Student: What surface does this 63-residue minibinder cover on its target, bacterial holo-[acyl-carrier-protein] synthase?

The target: MIEIGRVARVLRRHPRRFLERVYTPEEVAFCRGRVPELAARFAAKEAVMKALGTGARSVAWRDIEVLPDRRGKPLVYLYGGAEARAEAIGLHAIDISLSHLADFAVAVVVSAQERREQEHDVARARLVERLRASGRLQ

The starting binder: METEREEYQEEVTAYFRAIFARVSDEDTLFSLIELVKEFAEEDDEEARIVRTAMEKVLKEKLQ

Here is the predicted structure of the unmutated complex.
């Protein structure tokens, strides 16, 4: 019980400013403060930054978004500087795998067809609707 | 109280240890340092707690 109460306090006192700079509002809403989910997404963002070849200095962390499809497969969405860099090097879609362990994320960079990108957009829209309906997203 | 604050400080530090567990790349560490600088410009206690926690974790990884 004491550990549960302390976890609940940490979740209510999460460093919001860090979350806002590293994650999208949709990622925060999906993760619900669960550290394993946040850590896995942080590791995935780092792996994508390496695949883009720019290092973390050139691309904002929240320009790389990782959200599941309806089956729980992690999908990657790129915005801003990450999107621009991907266009510049001809990398149009990134498939990744997340470990069930909170400490590990594996990024597998593959060339993707445009159809997969449309499927990602649909999956994201459906997830966002679910998050709003549940009150987890404003 | 100071004991409660110290416990909270350690909880936030453990939070960042978990978030950054796989970070070892030097470019990534420098990017995190830039994030810490954003909190250094803020004058509230939560921002200072977050900064202290991140700095501690980053120092551990640079050692």
């Amino acid at each position: 019980m004491i550990e549960i109460g302390r976890v609940a306090r940490v979740l209510r006192r999460h460093p919001r400013r860090f979350l806002e700079r590293v994650y999208t509002p949709e990622e925060v809403a999906f993760c619900r403060g669960r550290v394993p989910e946040l850590a896995a997404r942080f590791a995935a963002k780092e792996a994508v930054m390496k695949a883009l070849g720019t290092g973390a200095r050139s691309v904002a962390w929240r320009d790389i978004e990782v959200l599941p499809d309806r089956r729980g497969k992690p999908l990657v969405y790129l915005y801003g500087g990450a999107e621009a860099r991907a266009e510049a090097i001809g990398l149009h879609a990134i498939d990744i795998s997340l470990s069930h362990l909170a400490d590990f994320a594996v990024a597998v960079v593959v060339s993707a067809q445009e159809r997969r990108e449309q499927e990602h957009d649909v999956a994201r829209a459906r997830l966002v609707e679910r998050l709003r309906a549940s009150g987890r997203l404003q | 109280m100071e004991t409660e604050r110290e416990e909270y400080q350690e909880e936030v530090t453990a939070y960042f240890r978990a978030i950054f567990a796989r970070v070892s790349d030097e470019d990534t560490l420098f990017s995190l340092i830039e994030l810490v600088k954003e909190f250094a410009e803020e004058d509230d206690e939560e921002a200072r707690i977050v900064r202290t926690a991140m700095e501690k974790v980053l120092k551990e990884k640079l050692q």

Tutor: The surface in question is a patch of helices and loops mixing hydrophobic and charged side chains, though the starting binder has no reliable placement on the target. Every structure and binding outcome here is computed, not measured.

Student: Which way does binding move with F to W at position 30?

Tutor: Neither way appreciably, by prediction. This enlarges an aromatic ring in the binder's second helix, but neither version docks convincingly.

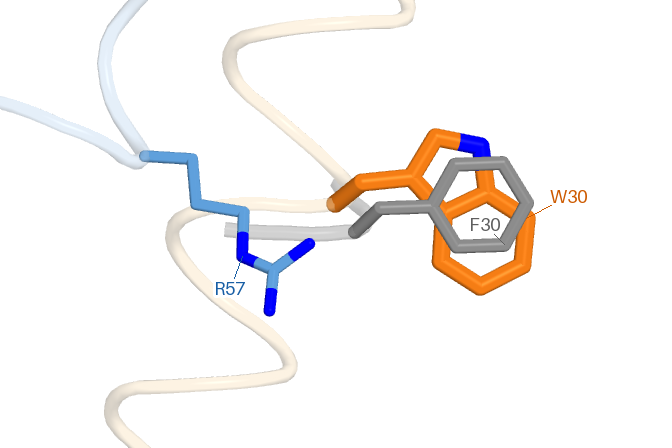
F to W at position 30 near target R57, with the old side chain gray, the new one orange and target residues blue. Only one of the repeated predictions is pictured each time, with dashes for its possible hydrogen bonds; the description keeps to bonds found in a majority of the models.

Student: Would I regret ordering F to L at position 30?

Tutor: Not really; predicted binding is about the same. Trading the ring for an aliphatic side chain also leaves the placement uncertain.

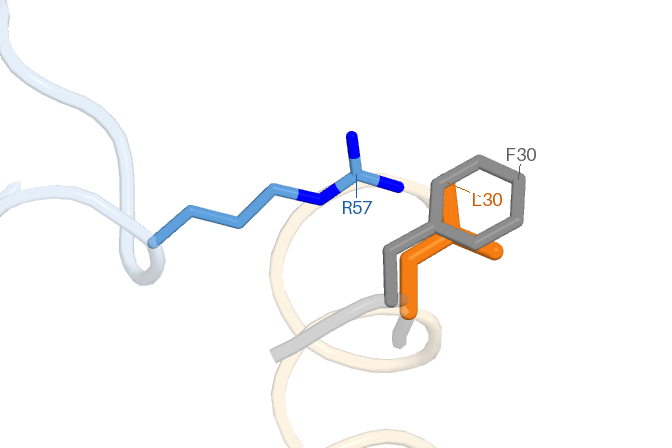
F to L at position 30, with target R57.

Student: Does I to A at position 19 raise, lower or preserve binding?

Tutor: It lowers predicted binding. Alanine strips hydrophobic bulk from the first helix, but without a trustworthy pose I can't name a lost contact.

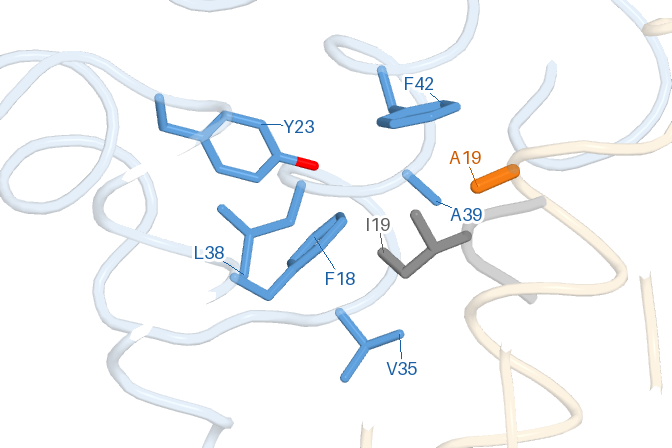
I to A at position 19, with target F18, V35, L38, A39 and F42.

Student: Does I to V at position 19, with F to W at position 30, undermine the running best?

Tutor: Yes, predicted binding falls, and the pose stays unresolved. The tryptophan alone makes little difference, so suspicion falls on the smaller residue at 19.

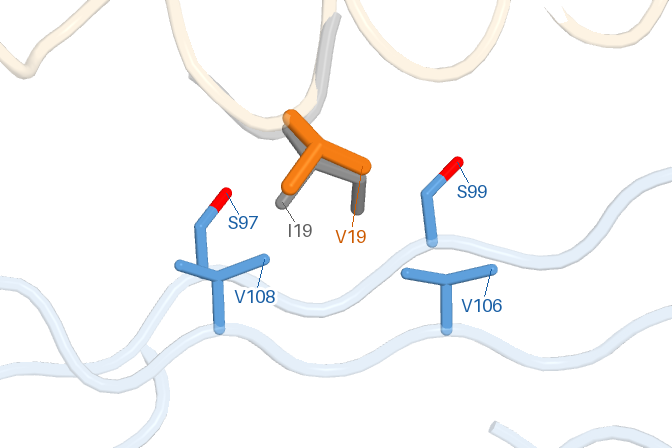
I to V at position 19, with target S97, S99, V106 and V108 and the old binder overlaid on the new pose.

Student: With S to T at position 31 and L to V at position 35, would the binder hold more firmly?

Tutor: No, less firmly in the model. Both put beta-branched residues, which helices tend to disfavor, into the second helix. There are no dependable contacts to separate their effects.

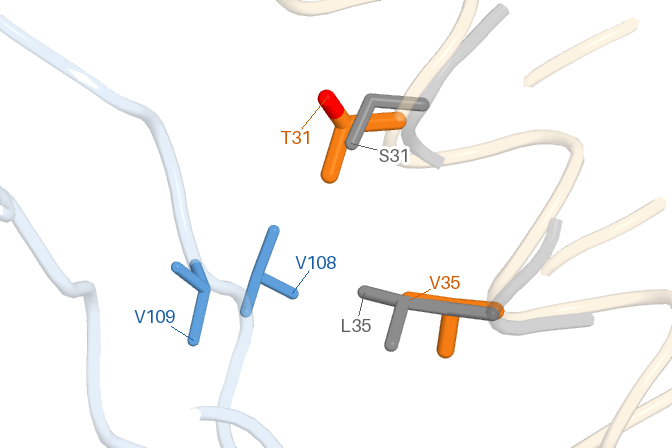
S to T at position 31 and L to V at position 35, with target V108 and V109 and the old binder overlaid.

Student: I need something at least as good as the running best. Does E to N at position 46 clear that bar?

Tutor: No, its predicted binding falls short. The binder's third helix loses a negative charge, but with no settled pose the cause is unclear.

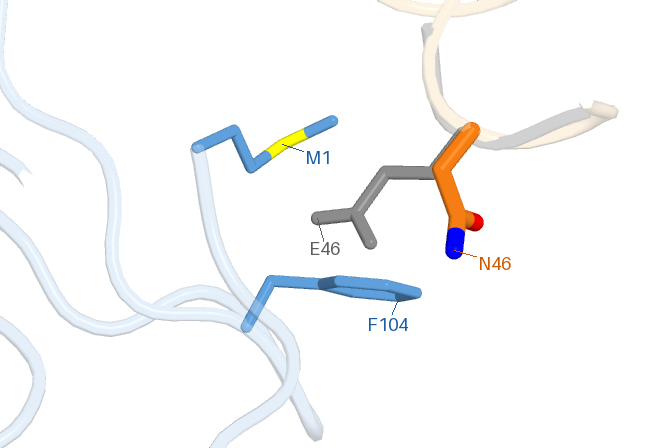
E to N at position 46, with target M1 and F104 and the old binder overlaid.

Student: Where does binding go with E to L at position 7 and E to P at position 11?

Tutor: It stays roughly level in the prediction. The first helix loses two acids and gains a proline, which can disrupt helices, and the binder remains unplaced.

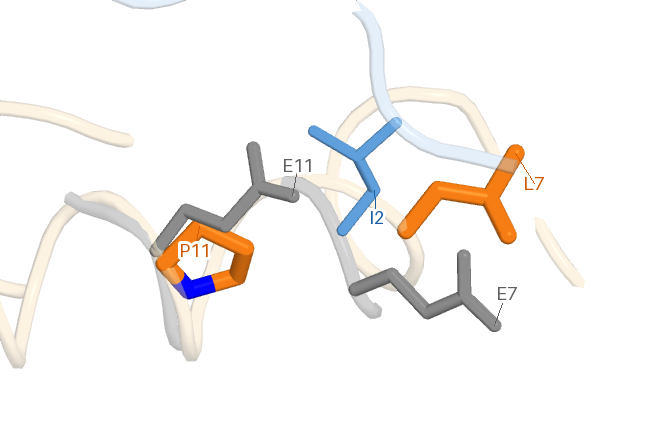
E to L at position 7 and E to P at position 11, with target I2 and the old binder overlaid.

Student: Would I regret D to N at position 27 with F to H at position 30?

Tutor: Probably; predicted binding gets worse. The second helix loses a charge and gains a more polar ring, but no reliable pose shows which matters. The starting sequence remains the running best.

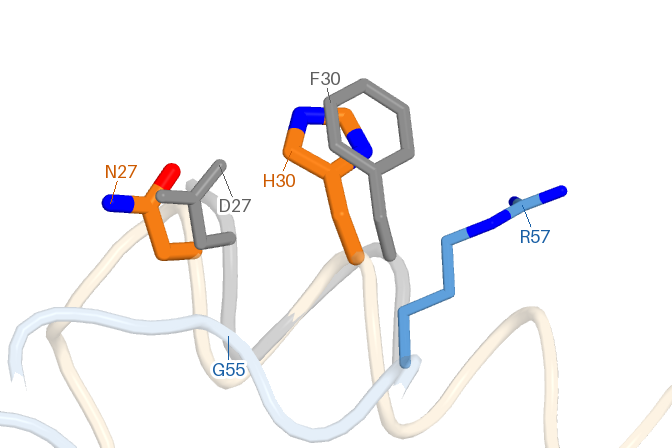
D to N at position 27 and F to H at position 30, with target G55 and R57.

Student: Does A to V at position 18 raise, lower or preserve binding?

Tutor: It raises predicted binding and becomes the running best. The binder now has a credible pose, with this first-helix valine against target I4 and V35. Its extra methyl groups plausibly reach hydrophobic surface that alanine cannot.

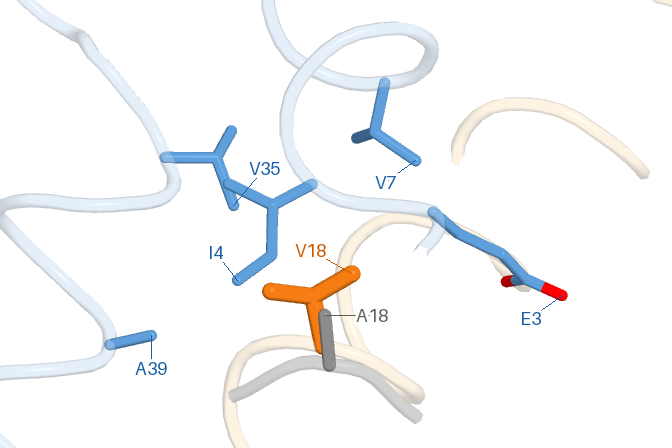
A to V at position 18, with target E3, I4, V7, V35 and A39.

Student: Does V to E at position 50 undermine that design?

Tutor: No, it builds on it, with a large predicted gain, and is carried forward. The third-helix valine only grazes target P15. Glutamate rests against target P15 and R17, forms a salt bridge with R17 and hydrogen-bonds to the backbone of R16 and R17. That suits a carboxylate, since exposed backbone NH groups at a helix's start welcome negative charge. Elsewhere, binder T28 gains contact with target F42, binder A47 with target R17, and binder R22 bonds to the backbone of target A102.

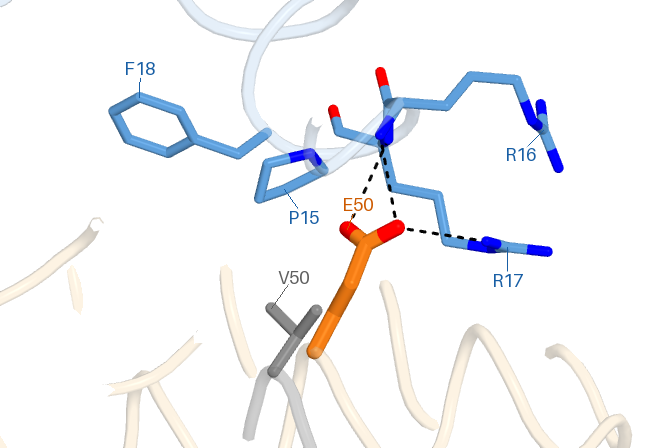
V to E at position 50, with target P15, R16, R17 and F18.

Student: With Y to M at position 15 and L to M at position 35, would it hold more firmly?

Tutor: Yes, more firmly by prediction, and both join the running best. In the first helix, M15 keeps the tyrosine's contacts with target P15 and V35 and adds L11. In the second, M35 keeps the leucine's contact with target R21 and adds F18 and V22. Flexible methionines may fit this surface better, though neither can be credited alone. The gain comes despite binder I19 losing target V35 and L38, and binder R22 losing its backbone bond.

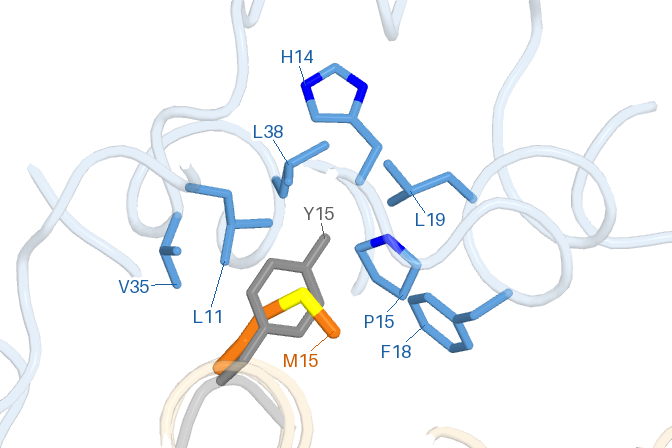
Y to M at position 15, with target L11, P15, F18, V35 and L38.

Student: Does A to S at position 47 at least match the running best?

Tutor: Yes, it roughly matches it in predicted binding, without replacing it. The third-helix alanine lies against target R17, whereas serine hydrogen-bonds to it, apparently an even trade.

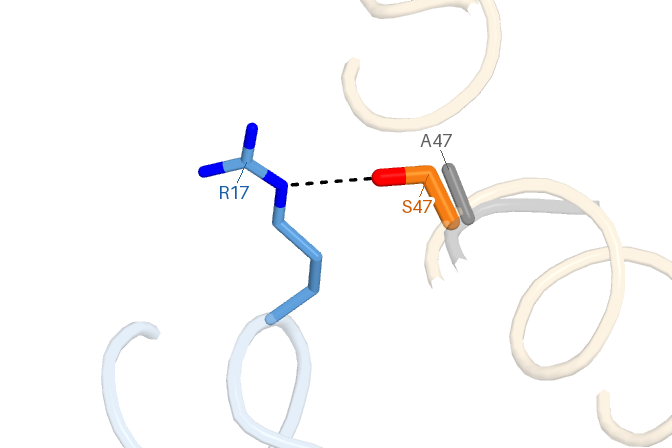
A to S at position 47, with target R17.

Student: Which way does binding move with I to V at position 19 alone?

Tutor: Sharply downward, in the prediction. Isoleucine nestles against target F18, A39 and F42, while valine merely brushes target E46 in a shifted pose. Binder M15 loses target P15, binder T28 loses target F42, and binder E50 loses a hydrogen bond to the backbone of target F18. One extra carbon seems to help seat the whole binder.

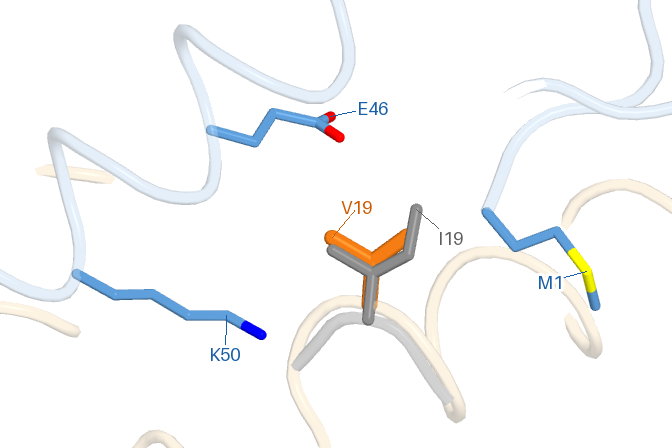
I to V at position 19, with target M1, E46 and K50 and the old binder overlaid.

Student: Would I regret I to V at position 19 with D to A at position 25?

Tutor: Probably; predicted binding is far worse. Valine still reaches target A39 and F42 but misses F18. The binder's loop residue D25 touches target K50 and sits near the like-charged E46, while alanine makes no lasting contact. Binder Y8, T28 and F30 also lose target R13, F42 and R57, respectively. Removing the possible repulsion doesn't rescue the valine, and its effect alone is unknown.

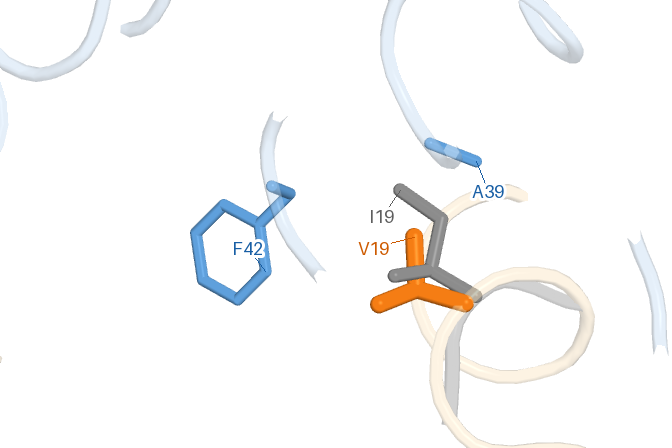
I to V at position 19, with target A39 and F42 and the old binder overlaid.

Student: Does F to P at position 16 raise, lower or preserve binding?

Tutor: It lowers predicted binding greatly. The phenylalanine lies against target F18, whereas proline only skims target Q113 in a different pose. Losing the aromatic contact and kinking the first helix could both contribute.

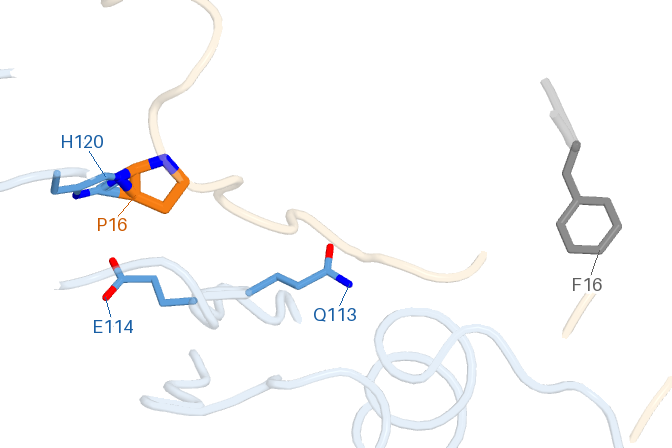
F to P at position 16, with target Q113, E114 and H120 and the old binder overlaid.

Student: Does F to W at position 16, with D to E at position 44, undermine the running best?

Tutor: Yes, severely, according to the model. Tryptophan keeps target F18 and adds P15, and the binder's loop acid at 44 retains its salt bridge with target R17. However, binder E50 loses its hydrogen bonds to the backbone of target R16, R17 and F18. Either larger side chain might displace it; this pair can't tell us which.

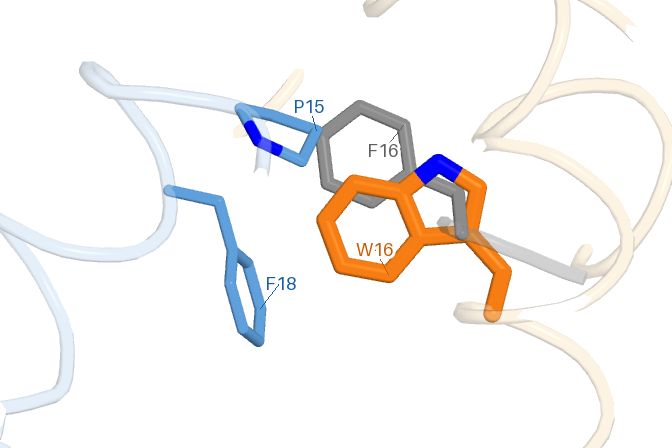
F to W at position 16, with target P15 and F18.

Student: So which design is best overall?

Tutor: The one combining Y to M at position 15, A to V at position 18, L to M at position 35 and V to E at position 50. Its predicted binding is far better than the start's, with a confidently modelled interface.

Its sequence: METEREEYQEEVTAMFRVIFARVSDEDTLFSLIEMVKEFAEEDDEEARIERTAMEKVLKEKLQ

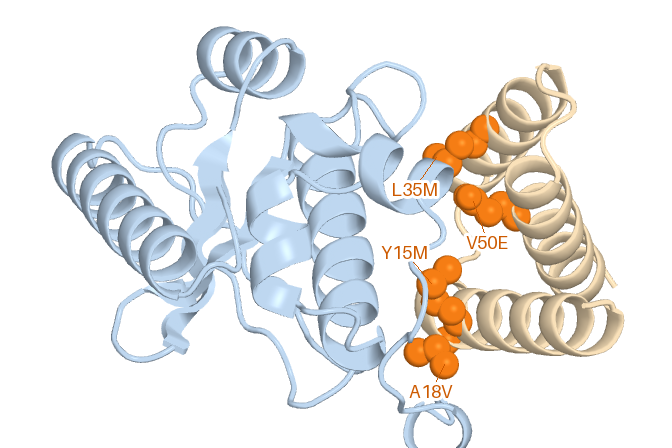
The final complex, with the target pale blue, the binder pale orange and the changed side chains as orange spheres.

Student: What does this target want from a binder?

Tutor: The predictions favor hydrophobic packing beside an acidic anchor. Binder F16, I19, F20 and M35 gather around target F18, with I19 and F20 also covering F42, while binder M15 and V18 meet target V35. Position 19 prefers isoleucine, 18 prefers valine to alanine, and methionines at 15 and 35 work as a pair.

The anchor is binder E50, bonded to the target backbone from R16 to F18. Binder E42 and D44 pair with target R17, and binder E38 with target R21. Position 47 accepts alanine or serine.

The predictions argue against shrinking position 19, putting proline at 16, or enlarging 16 and 44 together, which keeps their local contacts but costs E50 its backbone bonds.